Designing a nanobody against ribosomal protein eL22

How can a binder grip a site made mostly of loops, where greasy side chains lie among acidic groups and backbone that needs hydrogen-bond partners? That is the problem posed by this site on large ribosomal subunit protein eL22 from Schizosaccharomyces pombe.

Target sequence: MVKKNTKVSNKYIIDATAAVNDKIFDVAAFEKYLIDRIKVDGKTGNLGSSVVVSREGSSKIAVIAHIDFSGRYLKYLTKKFLKKHSLRDWLRVVSTKKGVYELRYYNVVVGNDEEEQ

Starting nanobody: EVQLVESGGGLVKPGGSLRLSCAASGRSISDYNMAWFRQAPGKEREFVSAIFQIGIIRYADSVKGRFTISRDNAKNSLYLQMNSLRAEDTAVYYCAAGSEPRLSTRPSDFDYWGQGTLVTVSS

The two are predicted to dock like this:
């Protein structure tokens, strides 16, 4: 455990563009959920200036952490939100690059039934 | 389970409008992914539009901007408003229902089907 991440560059993005465009994902409700549920020093409601949750445009959430804060923890909270809102069967949380997560639909199938004959 | 009956087909001139209805019985359409498909003579059945359980709406590229899918849960009915109709829209139109939480436009992913209603677009 020699790595200590205390830089402001602990910026995470959750990109919900596809689901927001389909009007099934409420970015404002998600922002509030993260503000209410992220624990700092073992306690919720304790963000202060240590963790900043904000919107980036109409379909993305930014989380800037000035403390030890893992992307895995953010992914976990995002999945919990999806389950709470009955979206977990439809959306998965995919890491597209370091610190960036995208909400993608499971099993998107587009096309006709050419395979039927 | 769910039974589907389409209506509202007919003969219409190019540029005209037509509204298709799909009356469901046995089960609530809110439990299903609902879709319209069509099949022209000699062609494979093709996707037209869907409204999925969670409210997501999809259209085939060929009908975007001209067709509008909607549902009325109180009347247990699915609708397709067809505007700016073209000769190539001539087909038998089918109402379909599927229960899987899947964004699919493939006919084999829909379990229940109506018998179809004919739409003819002709001068």

Numbering runs sequentially along each chain rather than following an antibody scheme. All structures and binding outcomes here are computed, and none has been measured. Each candidate edits the incumbent, the best binder so far, which is initially the starting nanobody.

1. Problem: What would you anticipate from p.Arg102Asn with p.Arg106Asn in CDR3? Solution: A predicted decline in binding. Binder Arg106 rests against target Val109, while binder Arg102 only grazes target Trp90 and Asn107. Asparagine gives up reach and positive charge, which may matter at this acidic site, but the candidate cannot be placed reliably.

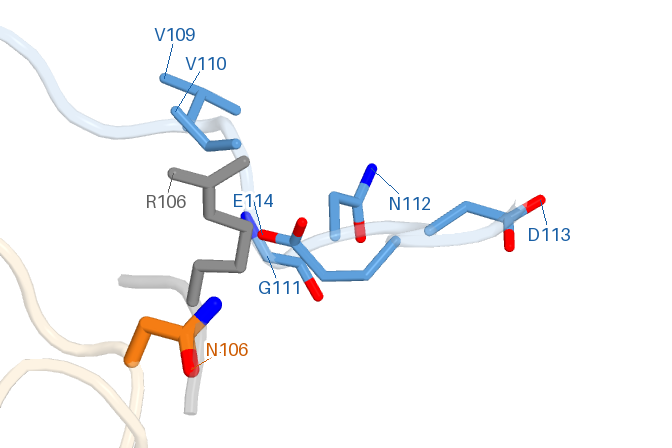
The p.Arg106Asn edit beside target Val109 through Glu114, with the old side chain gray, the new one orange and target residues blue. Dashes in these pictures mark polar contacts in a single prediction; some don't hold up in repeat predictions, and the text doesn't count them.

2. Problem: Do p.Ile56Trp, p.Arg58Lys and p.Pro101Tyr together strengthen, weaken or preserve binding? Solution: They weaken it, by this estimate. In CDR2, Ile56 meets target Asp22, Ile24 and Tyr105, and Arg58 forms a salt bridge with that aspartate. CDR3 Pro101 lies against target Asp89 and Trp90. Bulky rings might crowd these patches, but the new pose is uncertain and no edit can be singled out.

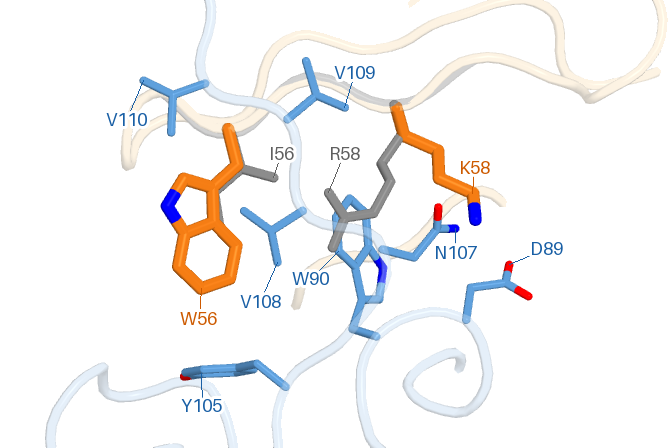
The p.Ile56Trp and p.Arg58Lys edits near target Trp90, Tyr105 and Val109, with the old binder overlaid on the new pose.

3. Problem: True or false: p.Ser28Thr with p.Gln53Pro would favor binding. Solution: False; the pair is predicted to disfavor it. CDR1 Ser28 has no consistent target contact, and CDR2 Gln53 merely brushes target Trp90. Proline might distort the loop, though there is no dependable pose to confirm this.

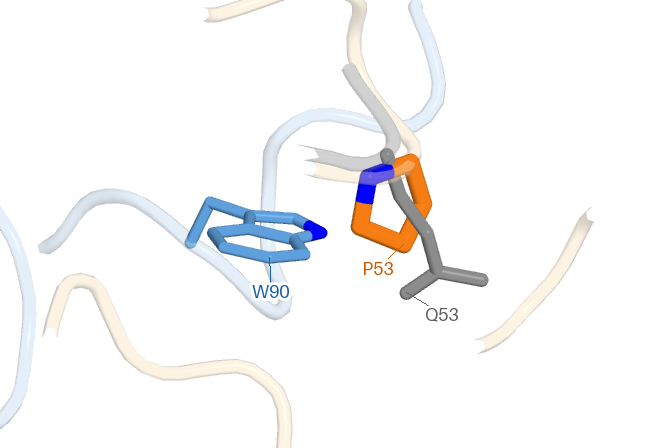
The p.Gln53Pro edit beside target Trp90.

4. Problem: If you try p.Ile54Phe, what outcome do you expect? Solution: A slight computed decline. CDR2 Ile54 sits against target Trp90. A larger, flat ring may fit that space less well, although its placement is unresolved.

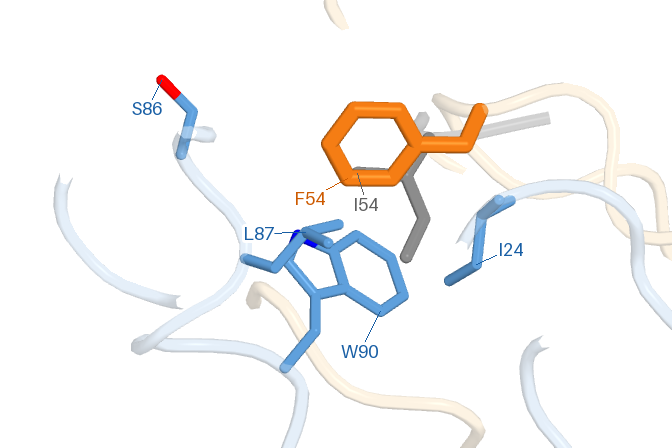
The p.Ile54Phe edit with target Ile24, Ser86, Leu87 and Trp90.

5. Problem: What is your best estimate for p.Ser108His? Solution: Predicted binding weakens. Binder Ser108 hydrogen-bonds through its backbone to target Asp113. Histidine has the same backbone, so its bulk may be responsible, but the new contacts are uncertain.

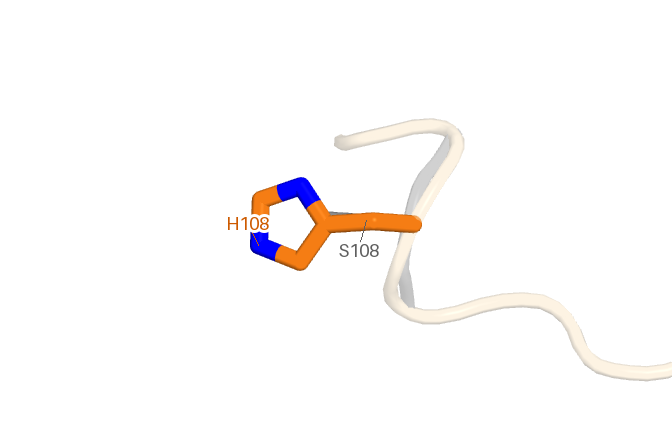
The p.Ser108His edit, with the old binder overlaid on the new pose and no target residue close enough to draw.

6. Problem: True or false: p.Ser28Thr, p.Ile54Phe and p.Gly55Asp would improve on the incumbent. Solution: False; modelled binding declines. Of these binder positions, only 54 steadily touches the target, at Trp90. Losing glycine's flexibility could add to the phenylalanine penalty, but without a trustworthy pose this remains conjecture.

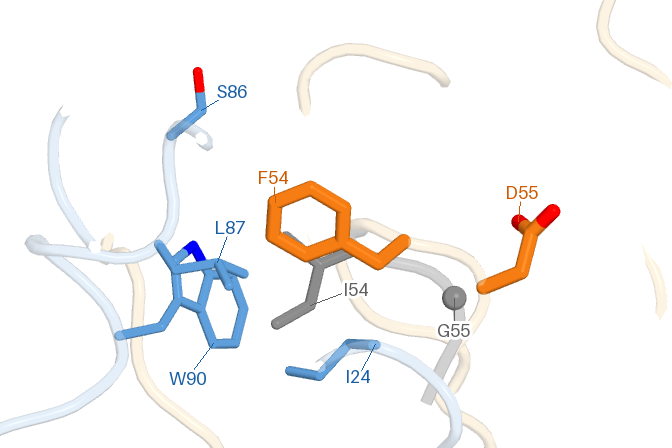
The p.Ile54Phe and p.Gly55Asp edits with target Ile24, Leu87 and Trp90.

7. Problem: What would you anticipate from p.Ile56Lys, p.Glu100Val and p.Pro107Lys? Solution: Essentially no predicted change. In the incumbent, these positions respectively meet the target's Asp22 patch, skim its Trp90 and touch its Asp113. Added positive charge might offset lost packing, but the candidate's geometry is unreliable and it is not kept.

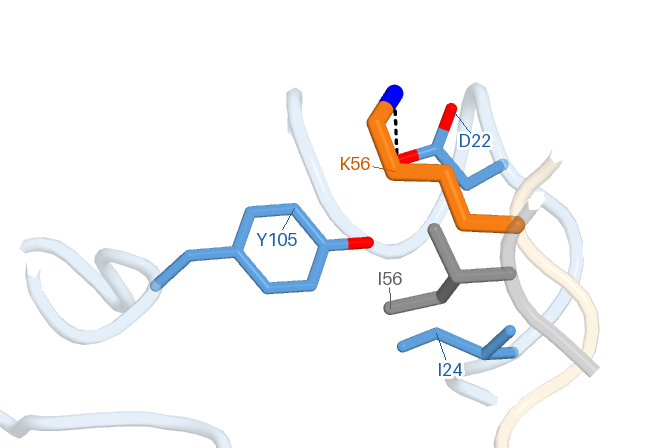
The p.Ile56Lys edit with target Asp22, Ile24 and Tyr105.

8. Problem: Do p.Pro101Ala, p.Ser104Thr and p.Pro107Leu strengthen, weaken or preserve binding? Solution: They weaken it, by this estimate. The two binder prolines contact target Asp89, Trp90 and Asp113, while binder Ser104 grazes target Val109. Removing both rings may loosen CDR3, though no clear pose emerges.

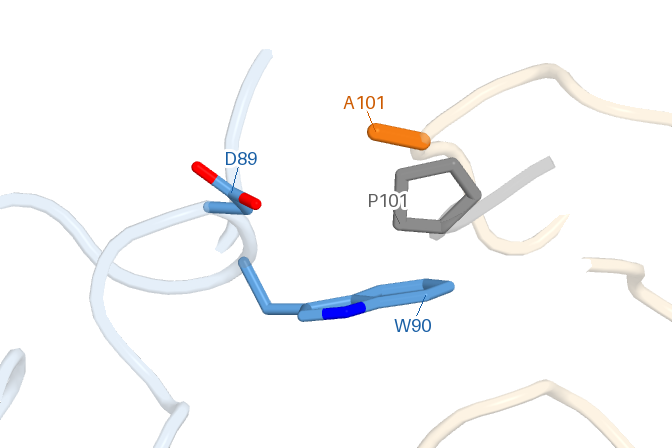
The p.Pro101Ala edit with target Asp89 and Trp90.

9. Problem: True or false: p.Pro101Ala alone would favor binding. Solution: False; predicted binding is about the same, so the incumbent stays. Alanine keeps contact with target Trp90 but loses Asp89, while binder Arg102 and Arg106 gain contacts with target Val109 and Asp113, respectively. The previous decline therefore probably involves the other edits or their combination with this one.

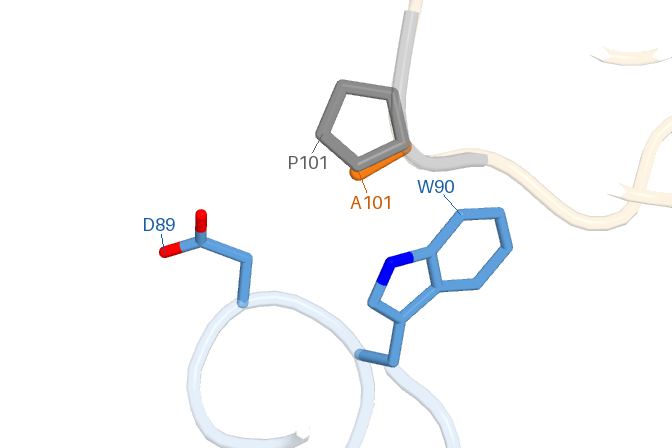
The lone p.Pro101Ala edit beside target Asp89 and Trp90.

10. Problem: If you try p.Ile54Pro, what outcome do you expect? Solution: A large predicted improvement, making this the incumbent. Proline still lies against target Trp90, and binder Arg102 gains contact with target Val109. These modest contact changes do not explain so large a gain. Proline may hold CDR2 in a favorable shape while its compact ring fits against the indole.

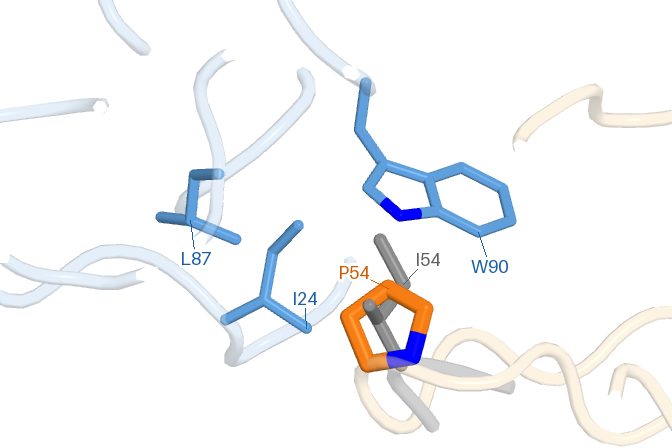
The p.Ile54Pro edit with target Ile24, Leu87 and Trp90.

11. Problem: What is your best estimate for p.Ser28Thr, p.Gln53Lys and p.Thr105Leu together? Solution: Computed binding is preserved, and the incumbent stays. Binder position 28 remains off the interface and 53 peripheral. Binder Thr105 hydrogen-bonds to the backbones of target Val109 and Gly111. Leucine keeps the first bond and trades the second for packing against target Val109 and Val110, while binder Arg102 loses its packing.

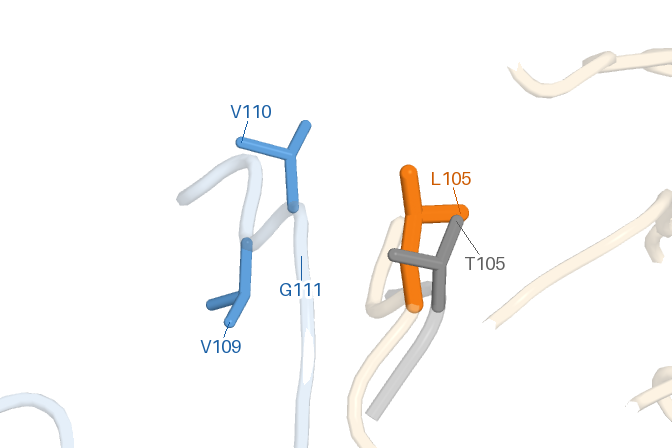
The p.Thr105Leu edit with target Val109, Val110 and Gly111.

12. Problem: True or false: p.Thr105Leu alone would favor binding. Solution: False; modelled binding is essentially unaffected, and the edit is dropped. Here both hydrogen bonds disappear. Leucine meets target Val109 as binder Arg102 and Arg106 lose it, so hydrophobic contact may roughly compensate.

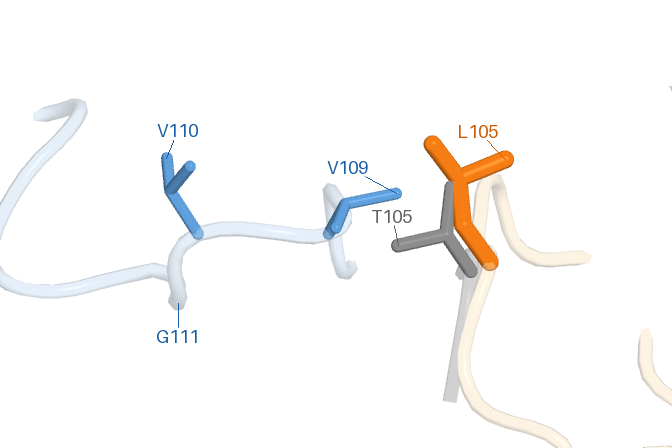
The lone p.Thr105Leu edit beside target Val109 through Gly111.

13. Problem: What would you anticipate from p.Thr105Tyr? Solution: A slight predicted decline. Tyrosine leans on target Val109 but makes neither hydrogen bond, and binder Leu103 loses target Val108. Binder Arg102 shifts onto that valine and binder Arg106 gains a salt bridge to target Glu114, apparently without fully repaying the losses.

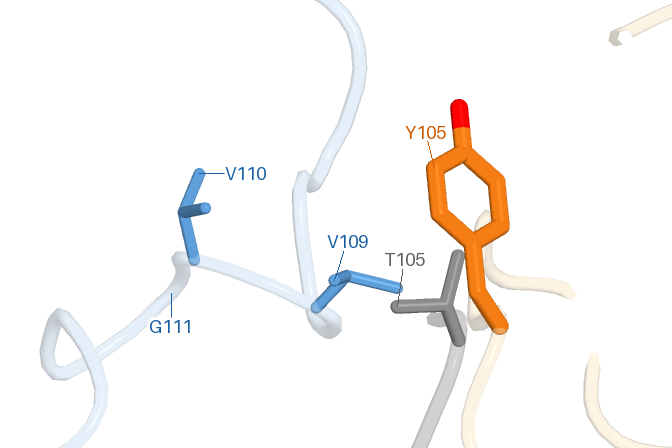
The p.Thr105Tyr edit with target Val109 through Gly111.

14. Problem: Does p.Thr105Lys strengthen, weaken or preserve binding? Solution: It weakens it, by this estimate. Lysine retains the backbone bond to target Val109 and touches Val110, but loses the Gly111 bond. Binder Arg102 also leaves target Val109, although CDR2 gains some packing. Placing a charge beside valines may be costly.

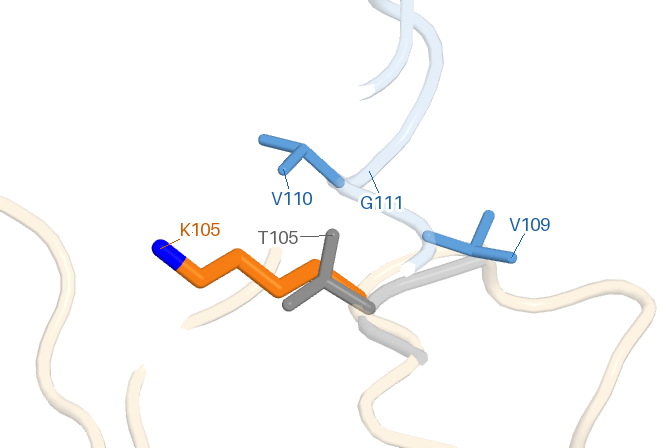
The p.Thr105Lys edit with target Val109 through Gly111.

15. Problem: True or false: p.Phe52Tyr with p.Gln53Lys would favor binding. Solution: True, though the predicted gain is slight; both edits join the incumbent. Tyrosine keeps phenylalanine's aromatic contact with target Trp90, which lysine, like glutamine, only brushes. The unchanged contacts do not explain the gain, although positive charge may suit the acidic surroundings.

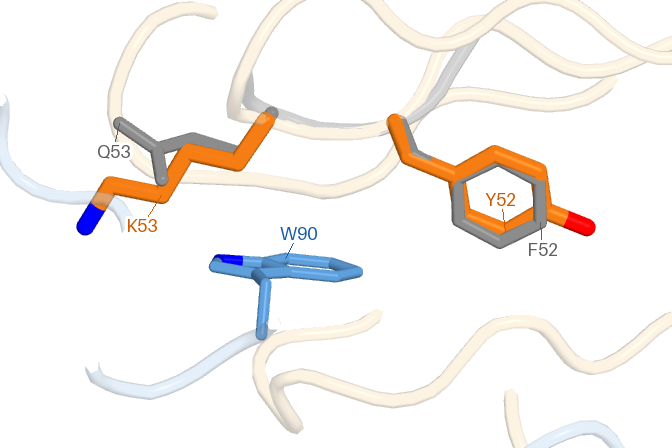
The p.Phe52Tyr and p.Gln53Lys edits beside target Trp90.

16. Problem: If you try p.Ile56Val, p.Arg102Leu and p.Thr105Leu, what do you expect? Solution: A large computed decline. Binder Val56 keeps isoleucine's partners, but binder Leu102 loses target Val109, binder Leu105 makes neither hydrogen bond, and binder Pro101 loses target Asp89. CDR3's loosened hold may outweigh new contacts from binder Glu44 and Lys53 to target Gln117 and Trp90, respectively.

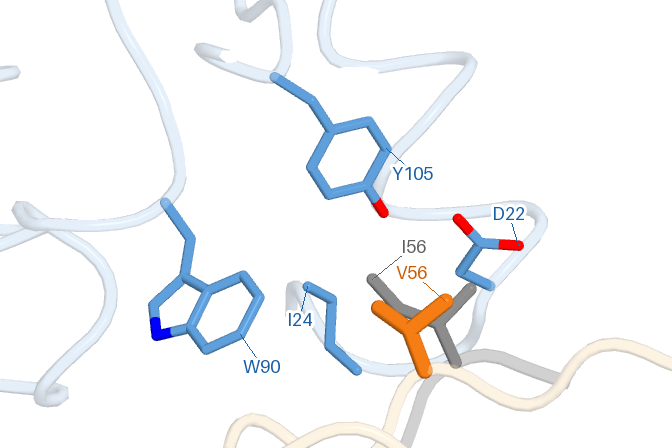
The p.Ile56Val edit with target Asp22, Ile24, Trp90 and Tyr105.

17. Problem: What is your best estimate for p.Arg102Gln with p.Thr105Leu? Solution: Predicted binding weakens. Glutamine keeps target Asn107 but loses Val109. Leucine retains the backbone bond to target Val109 and touches Val110 and Gly111, without threonine's bond to the latter. Either loss could contribute.

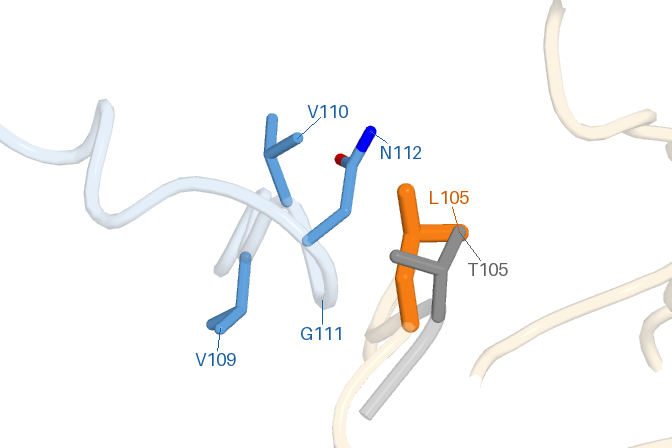
The p.Thr105Leu edit with target Val109 through Asn112.

18. Problem: True or false: p.Ile56Val alone would improve on the incumbent. Solution: False; computed binding hardly changes, and the incumbent stays. Valine still reaches target Asp22, Ile24 and Tyr105, suggesting that isoleucine's extra carbon is dispensable. Binder Pro54 gains target Ile24 while binder Arg102 loses target Val109.

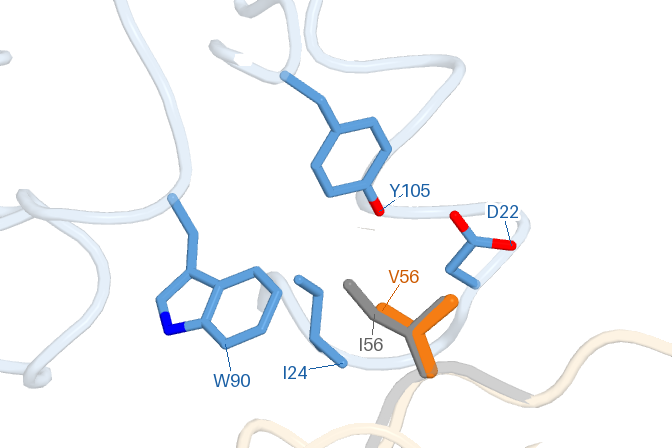
The lone p.Ile56Val edit beside target Asp22, Ile24, Trp90 and Tyr105.

19. Problem: What would you anticipate from p.Ile56Val, p.Arg102Gln and p.Phe110Tyr? Solution: A predicted improvement, and all three are kept. Valine preserves its patch, glutamine only skims target Trp90, Asn107 and Val109, and binder Lys53 now settles against that tryptophan. Binder position 110 makes no consistent target contact before or after. An indirect effect on loop shape is possible, but no single edit earns the credit.

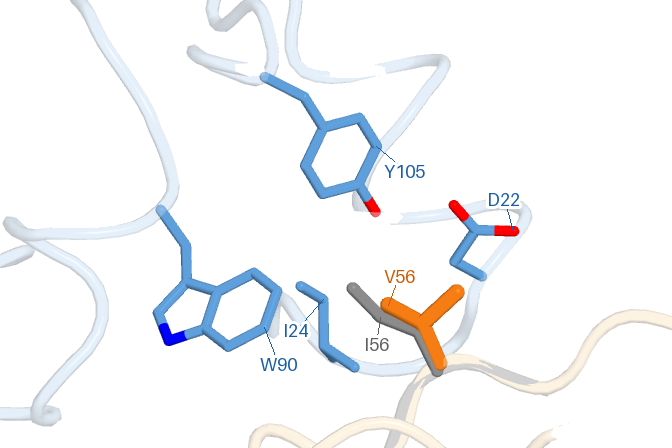
The p.Ile56Val edit among target Asp22, Ile24, Trp90 and Tyr105.

Candidate 19 is the best overall, with predicted binding far better than the start. It carries p.Phe52Tyr, p.Gln53Lys, p.Ile54Pro, p.Ile56Val, p.Arg102Gln and p.Phe110Tyr.

Final sequence: EVQLVESGGGLVKPGGSLRLSCAASGRSISDYNMAWFRQAPGKEREFVSAIYKPGVIRYADSVKGRFTISRDNAKNSLYLQMNSLRAEDTAVYYCAAGSEPQLSTRPSDYDYWGQGTLVTVSS

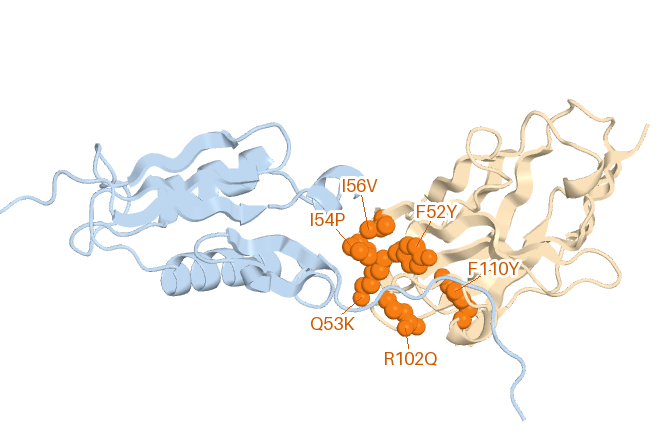
The whole final complex, with the target pale blue, the binder pale orange and side chains that differ from the start as orange spheres.

The predictions favor a binder that surrounds target Trp90 with an aromatic residue at 52, proline at 54 and a compact residue at 101, supported by binder Lys53 and Leu103. Valine or isoleucine at binder position 56 suits target Ile24 and Tyr105, while binder Arg58 pairs with target Asp22.

They also favor a CDR3 that follows the target's backbone. Binder Leu103 and Thr105 together hydrogen-bond to target Asn107, Val109 and Gly111, and binder Pro107 and Ser108 hold target Asp113. No replacement tried alone improves on binder Thr105, and binder Gln102 and Tyr110 are supported only as a set with Val56. The predictions argue against lysine at binder position 105, histidine at 108 and replacing 102 and 105 together, and more mildly against phenylalanine at 54 or tyrosine at 105.